Tuning a minibinder against a bacterial PaaB protein

The target is a bacterial phenylacetic acid degradation PaaB family protein.

Target sequence: MATGQLYEVFARRTRDEALGHVGTVNATSIDFARVYARTTYDEENWIEMVVVKRVAMVPVIELEPLVEFKEAD

Starting binder sequence: SERRERYERRKQELQAKYEALYSAIIRAGSTDPAVIQRFLDAAQALEAELEELERAGEEPDEELAVLKFNNEKLIEKLERMLQ

The predicted pose of the binder on its target:
Amino acid sequence: MATGQLYEVFARRTRDEALGHVGTVNATSIDFARVYARTTYDEENWIEMVVVKRVAMVPVIELEPLVEFKEAD
Amino acid sequence: SERRERYERRKQELQAKYEALYSAIIRAGSTDPAVIQRFLDAAQALEAELEELERAGEEPDEELAVLKFNNEKLIEKLERMLQ
């Protein structure tokens, strides 16, 4: 019954840097997402880590589909 | 449509298997190599099921790809615990 959702993981190593995207996890709840994020991306000594549902992220500028260009010049 | 429904149902089943396996690992909290090996066997079997579903899919599915990646990281962690 429960459907997995994508959560994006952001973290930082030091107070002097902004949160950076670390990766993604698939979880059926925020509690699982928090656990999976911490344990899946545990190779750095993070001082802060957050997760956010992908669906809560609102596009402002969207990627265009990749199109092969041939430079005619 | 029936094929899509079977695919989605199977995906939900595999998601549930992953979460049940992860929960079992946490509850066990074991360092016994035999117990860890059994968890690793289960994670590897799940990976094979995920790969089979991926091959059955008609279009790219990021949810499945991420679930596979999460399971692969679990496998790596279990392998490290056996070393």

All structures and binding outcomes here are computed predictions, with no affinity measurements behind them.

What happens when the binder takes two substitutions, serine 23 to alanine in helix 1 and phenylalanine 69 to methionine in helix 3?

Prediction: The modelled interface improves, and this variant becomes the current lead. Ala23 gives up serine's faint contact with target Phe32, and Met69 only grazes target Tyr41, where phenylalanine rested. Binder Lys73 now lies against that tyrosine. The rearrangement may help, but neither substitution can be credited alone.

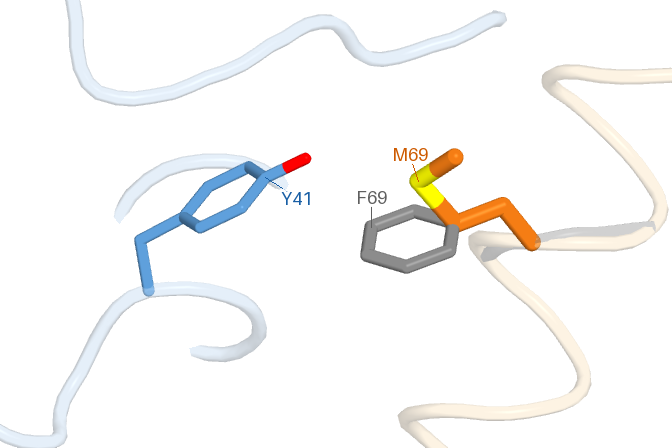
Phenylalanine 69 to methionine beside target Tyr41, with the old side chain gray, the new one orange and the target's residues blue. Each close-up shows one of several predicted models, with close polar atoms joined by dashes; the discussion ignores those that don't recur across predictions.

What about methionine 81 to glutamine, near the end of the binder's helix 3?

Prediction: The modelled interface is essentially unchanged, and the lead keeps methionine. Neither side chain makes a lasting target contact, which probably explains the indifference.

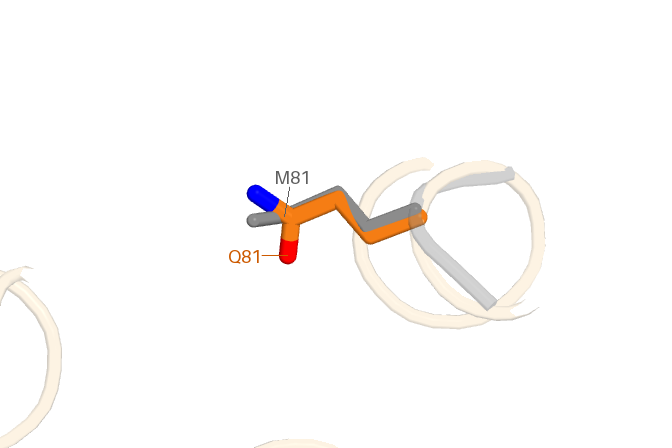
Methionine 81 to glutamine, with no target residue close enough to draw.

How does the binder respond to asparagine 70 to isoleucine in helix 3?

Prediction: The modelled interface deteriorates sharply. Asn70 lies against target Val25 and hydrogen bonds to the backbone of target Thr24 and Asn26. With isoleucine, the binder cannot be placed reliably. A hydrocarbon side chain cannot make those bonds, so it may leave the target's backbone groups without a partner.

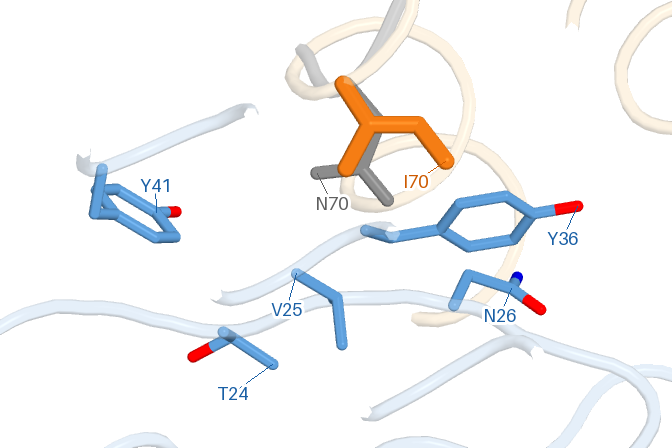
Asparagine 70 to isoleucine, overlaid on the earlier design's pose, near target Thr24, Val25 and Asn26.

What does tyrosine 22 to leucine do in the binder's helix 1?

Prediction: The modelled interface holds about level, so the lead stays. Leucine keeps the contact with target Tyr36 but loses the hydrogen bond to target Thr39, which binder Lys77 now leans on. The tyrosine hydroxyl appears dispensable.

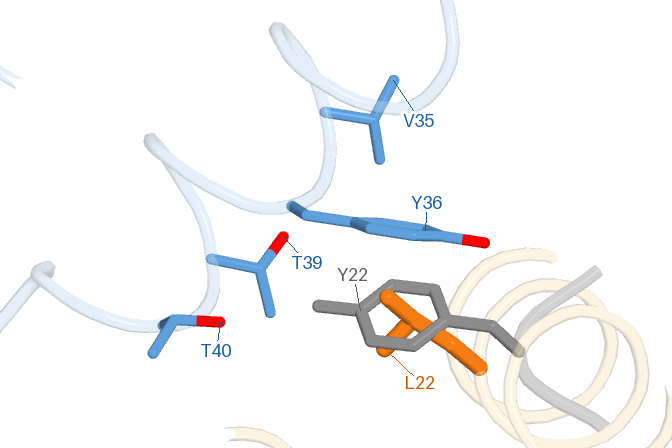
Tyrosine 22 to leucine, with target Val35, Tyr36, Thr39 and Thr40.

And lysine 77 to tyrosine, in the binder's helix 3?

Prediction: This makes the modelled interface deteriorate. Lys77 forms a salt bridge with target Asp42 and a hydrogen bond to the backbone of target Thr39. Tyrosine finds no stable partner, and binder Lys73 also leaves target Tyr41. Losing the charge pair is a likely cause.

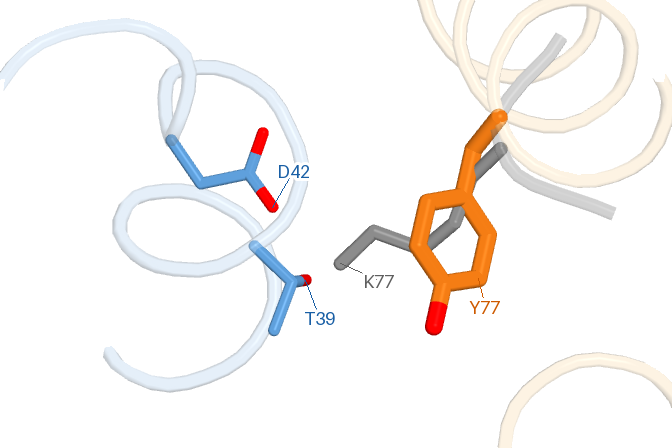
Lysine 77 to tyrosine, with target Thr39 and Asp42.

What comes of asparagine 70 to tyrosine in the binder?

Prediction: The modelled interface deteriorates severely, and no dependable bound arrangement emerges. Tyrosine can hydrogen bond, but its hydroxyl sits beyond a large, rigid ring, probably a poor shape for reaching the target backbone as asparagine's amide does.

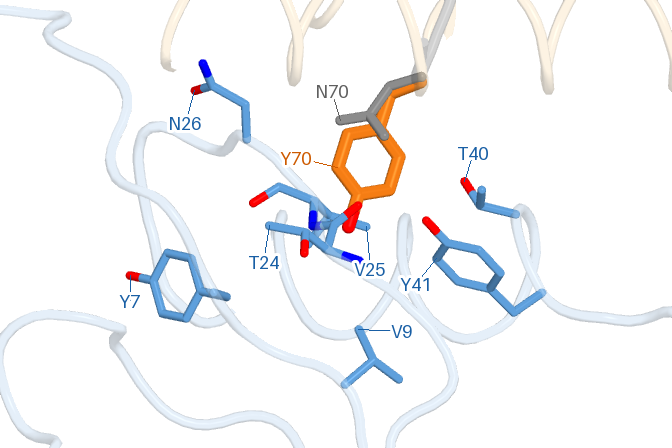
Asparagine 70 to tyrosine, overlaid on the earlier design's pose, near target Thr24, Val25, Asn26 and Tyr41.

How does the binder fare with lysine 77 to glutamine?

Prediction: Against the current lead, the modelled interface deteriorates. Glutamine keeps the bond to the backbone of target Thr39 but cannot form the salt bridge with target Asp42, suggesting that the charge matters. Binder Glu19 also loses its hydrogen bond to target Tyr36, and binder Lys73 its contact with target Tyr41.

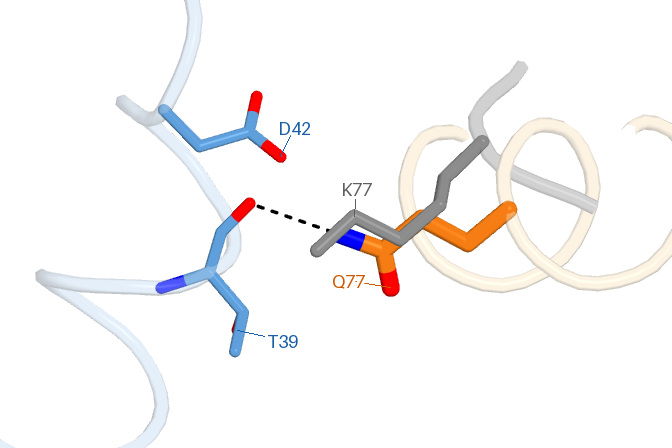
Lysine 77 to glutamine, with target Thr39 and Asp42.

What is the effect of leucine 67 to isoleucine in the binder's helix 3?

Prediction: A large deterioration of the modelled interface follows. Leu67 rests against target Asn26, whereas the variant has no trustworthy placement. Isoleucine branches closer to the backbone and may fit the helix less well, but the contacts do not explain so large an effect.

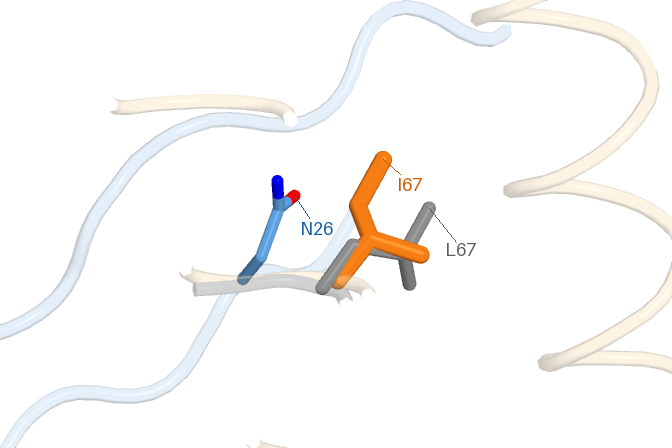
Leucine 67 to isoleucine, overlaid on the earlier design's pose, beside target Asn26.

What about glutamine 15 to tyrosine in the binder's helix 1?

Prediction: The modelled interface deteriorates greatly. Gln15 hydrogen bonds to target Asn26 and sits against target Thr28. How the variant would dock is uncertain, though a bulky ring may be hard to fit in place of the flexible amide.

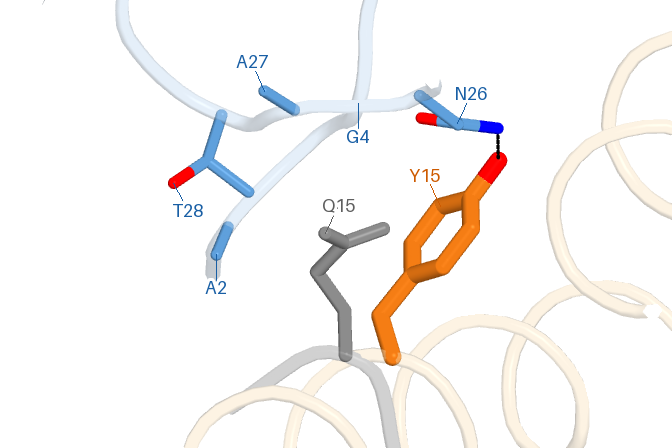
Glutamine 15 to tyrosine, near target Asn26, Ala27 and Thr28.

What does glutamate 63 to leucine do in the binder's helix 3?

Prediction: The modelled interface improves, and Leu63 joins the current lead. It preserves the contact with target Leu6 and the main-chain hydrogen bond to target Asn26, and adds packing against target Gln5. A nonpolar side chain plausibly suits the neighboring target leucine better than a charged one does.

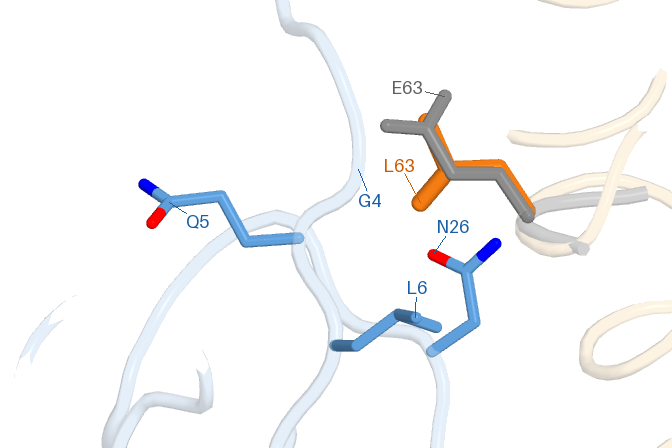
Glutamate 63 to leucine, with target Gly4, Gln5, Leu6 and Asn26.

How does tyrosine 18 to aspartate play out in the binder's helix 1?

Prediction: Here the modelled interface deteriorates. Packing against target Tyr36 gives way to a hydrogen bond, which may not repay the cost of drawing a charge partly out of water. Other contacts shift too: binder Tyr22 moves its hydrogen bond from target Thr39 to Thr40, and binder Leu67 leaves target Asn26.

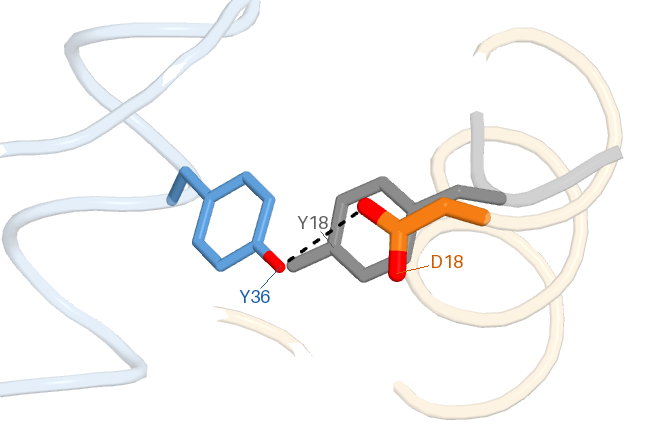
Tyrosine 18 to aspartate, beside target Tyr36.

What if the binder combines glutamine 12 to phenylalanine in helix 1 with lysine 77 to methionine?

Prediction: Together they make the modelled interface deteriorate steeply. Phe12 still meets target Met1 but loses the hydrogen bond to target Thr3. Met77 only brushes target Thr39, and the salt bridge to target Asp42 is gone. Either polar loss could contribute, and their shares cannot be separated.

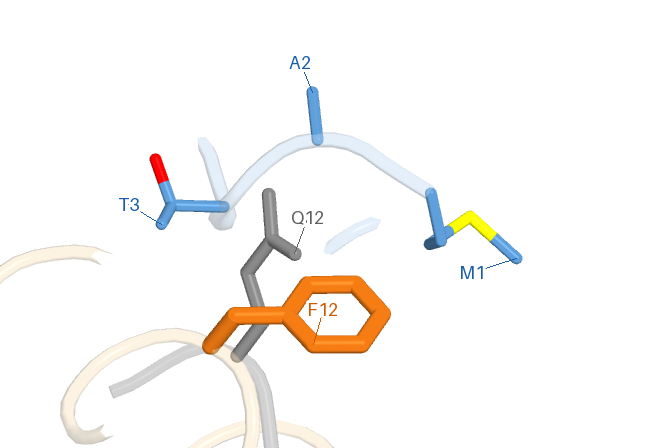
Glutamine 12 to phenylalanine, with target Met1, Ala2 and Thr3.

What does glutamine 15 to tyrosine do now that the binder carries Leu63?

Prediction: Again the modelled interface deteriorates greatly. This time the tyrosine can be placed, lying against target Gly4, Asn26 and Thr28 and hydrogen bonding to Asn26. However, binder Gln12 loses its bond to target Thr3, while binder Glu19 loses its bond to the target's Thr28 backbone and its packing against Tyr36. The ring seems to gain contacts at its neighbors' expense.

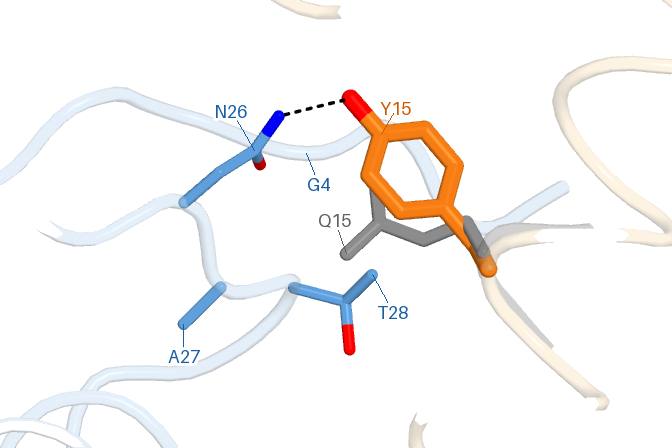
Glutamine 15 to tyrosine, with target Gly4, Asn26, Ala27 and Thr28.

And tyrosine 22 to methionine in the binder?

Prediction: With methionine the modelled interface improves, and the substitution is carried forward. Met22 stays against target Tyr36, lets go of target Val35, and replaces the hydrogen bond to target Thr39 with packing. Binder Arg80 also reaches target Glu43. Since leucine made little difference in an earlier lead, methionine's flexible reach may matter more than nonpolar character alone.

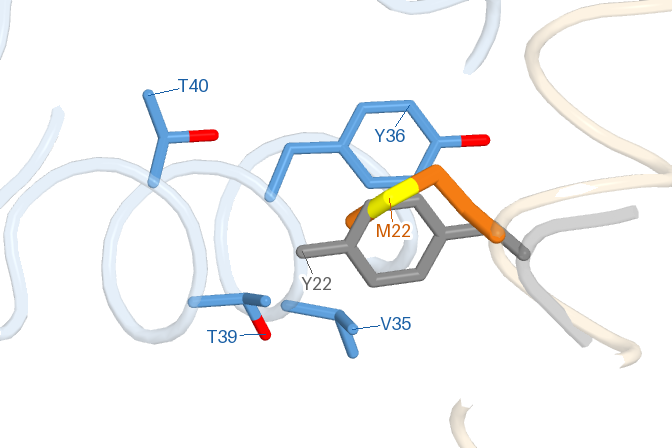
Tyrosine 22 to methionine, with target Val35, Tyr36, Thr39 and Thr40.

How does the binder respond to asparagine 70 to glutamine?

Prediction: The modelled interface improves, making this the current lead. Gln70 keeps the contact with target Val25 and the bond to the backbone of target Asn26. It drops the bond to target Thr24 but now also lies against Asn26. Binder Met69 gains target Thr40, while binder Leu67, Lys73 and Arg80 lose packing contacts. Unlike isoleucine and tyrosine, glutamine retains an amide, which appears to be what this target strand favors.

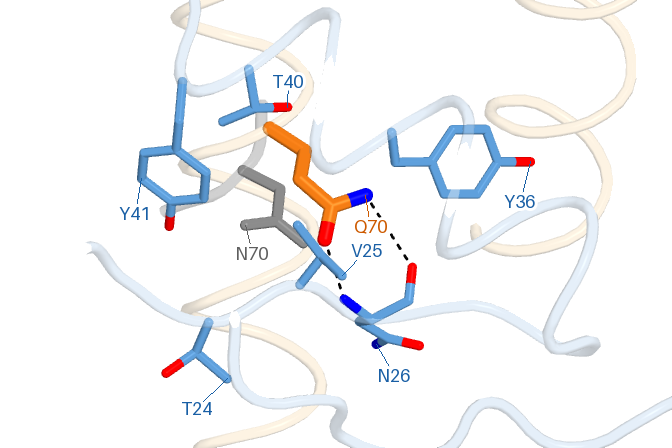
Asparagine 70 to glutamine, near target Thr24, Val25 and Asn26.

What follows from pairing glutamate 13 to phenylalanine with tyrosine 18 to valine in the binder's helix 1?

Prediction: The modelled interface fares about the same, and neither substitution is kept. Phe13 touches target Met1 as glutamate did, while the shorter Val18 scarcely reaches target Tyr36. Binder Met22 leaves target Thr39 and, with binder Ile26, meets target Val35, and binder Ala23 meets target Phe32. These gains may offset the losses.

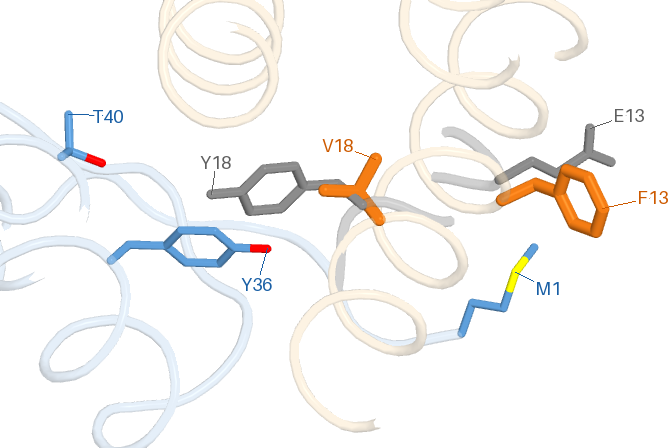
Tyrosine 18 to valine and glutamate 13 to phenylalanine, with target Met1, Tyr36 and Thr40.

What about glutamate 19 to tyrosine in the binder's helix 1?

Prediction: The modelled interface deteriorates sharply. Glu19 hydrogen bonds to both the backbone and side chain of target Thr28 and lies against target Phe32 and Tyr36. Tyrosine keeps the backbone bond and adds contacts with target Asn26 and Ala27, but loses Phe32 and the Thr28 side-chain bond. Glutamate's particular fit around the threonine is probably worth more than the additions.

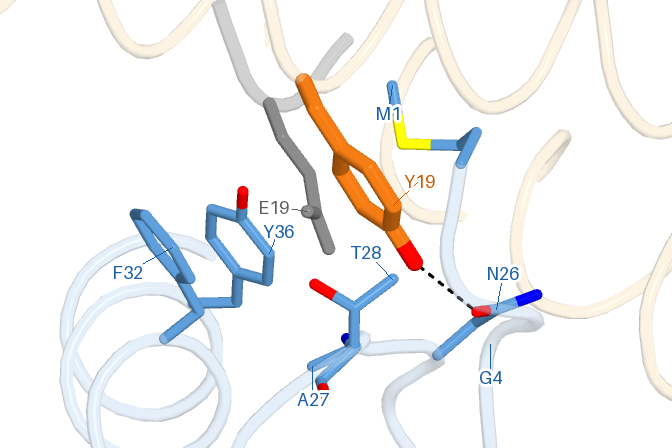
Glutamate 19 to tyrosine, near target Asn26, Thr28, Phe32 and Tyr36.

The best design overall carries tyrosine 22 to methionine, serine 23 to alanine, glutamate 63 to leucine, phenylalanine 69 to methionine and asparagine 70 to glutamine. Its modelled interface improves greatly on the starting one and is predicted with confidence.

Final binder sequence: SERRERYERRKQELQAKYEALMAAIIRAGSTDPAVIQRFLDAAQALEAELEELERAGEEPDELLAVLKMQNEKLIEKLERMLQ

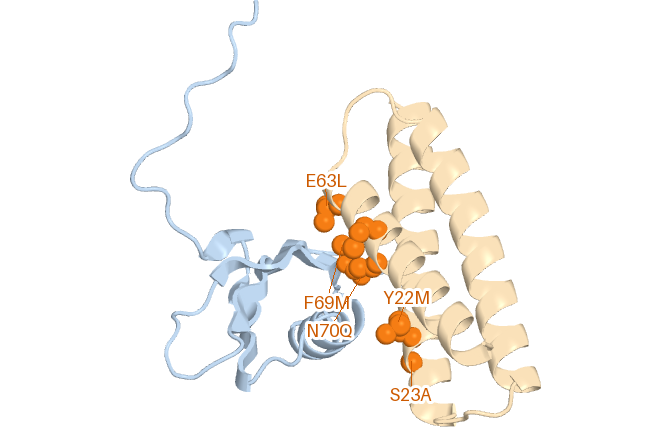
The final complex, with the target pale blue, the binder pale orange and side chains that differ from the start as orange spheres.

Against this target, the predictions favor well-fitted polar groups along its Thr24 to Thr28 stretch: glutamine at binder position 15, glutamate at 19 and an amide at 70, preferably glutamine. They also favor lysine at binder position 77, opposite target Asp42. Around these, they favor nonpolar packing, with binder Leu63 against target Gln5 and Leu6, and binder Met22 against target Tyr36 and Thr39. Binder Ala23 and Met69 are supported only as a pair. Binder Val66 on the target's strands and the salt bridges from binder Glu62 and Lys73 to target Arg54 and Glu43 also belong to the interface, though these positions are untested.

In the binder, the predictions argue against tyrosine at 15, 19 or 70, isoleucine at 67 or 70, aspartate at 18 and removing the charge at 77. A larger side chain that touches more of the target can still weaken predicted binding when existing hydrogen bonds are lost.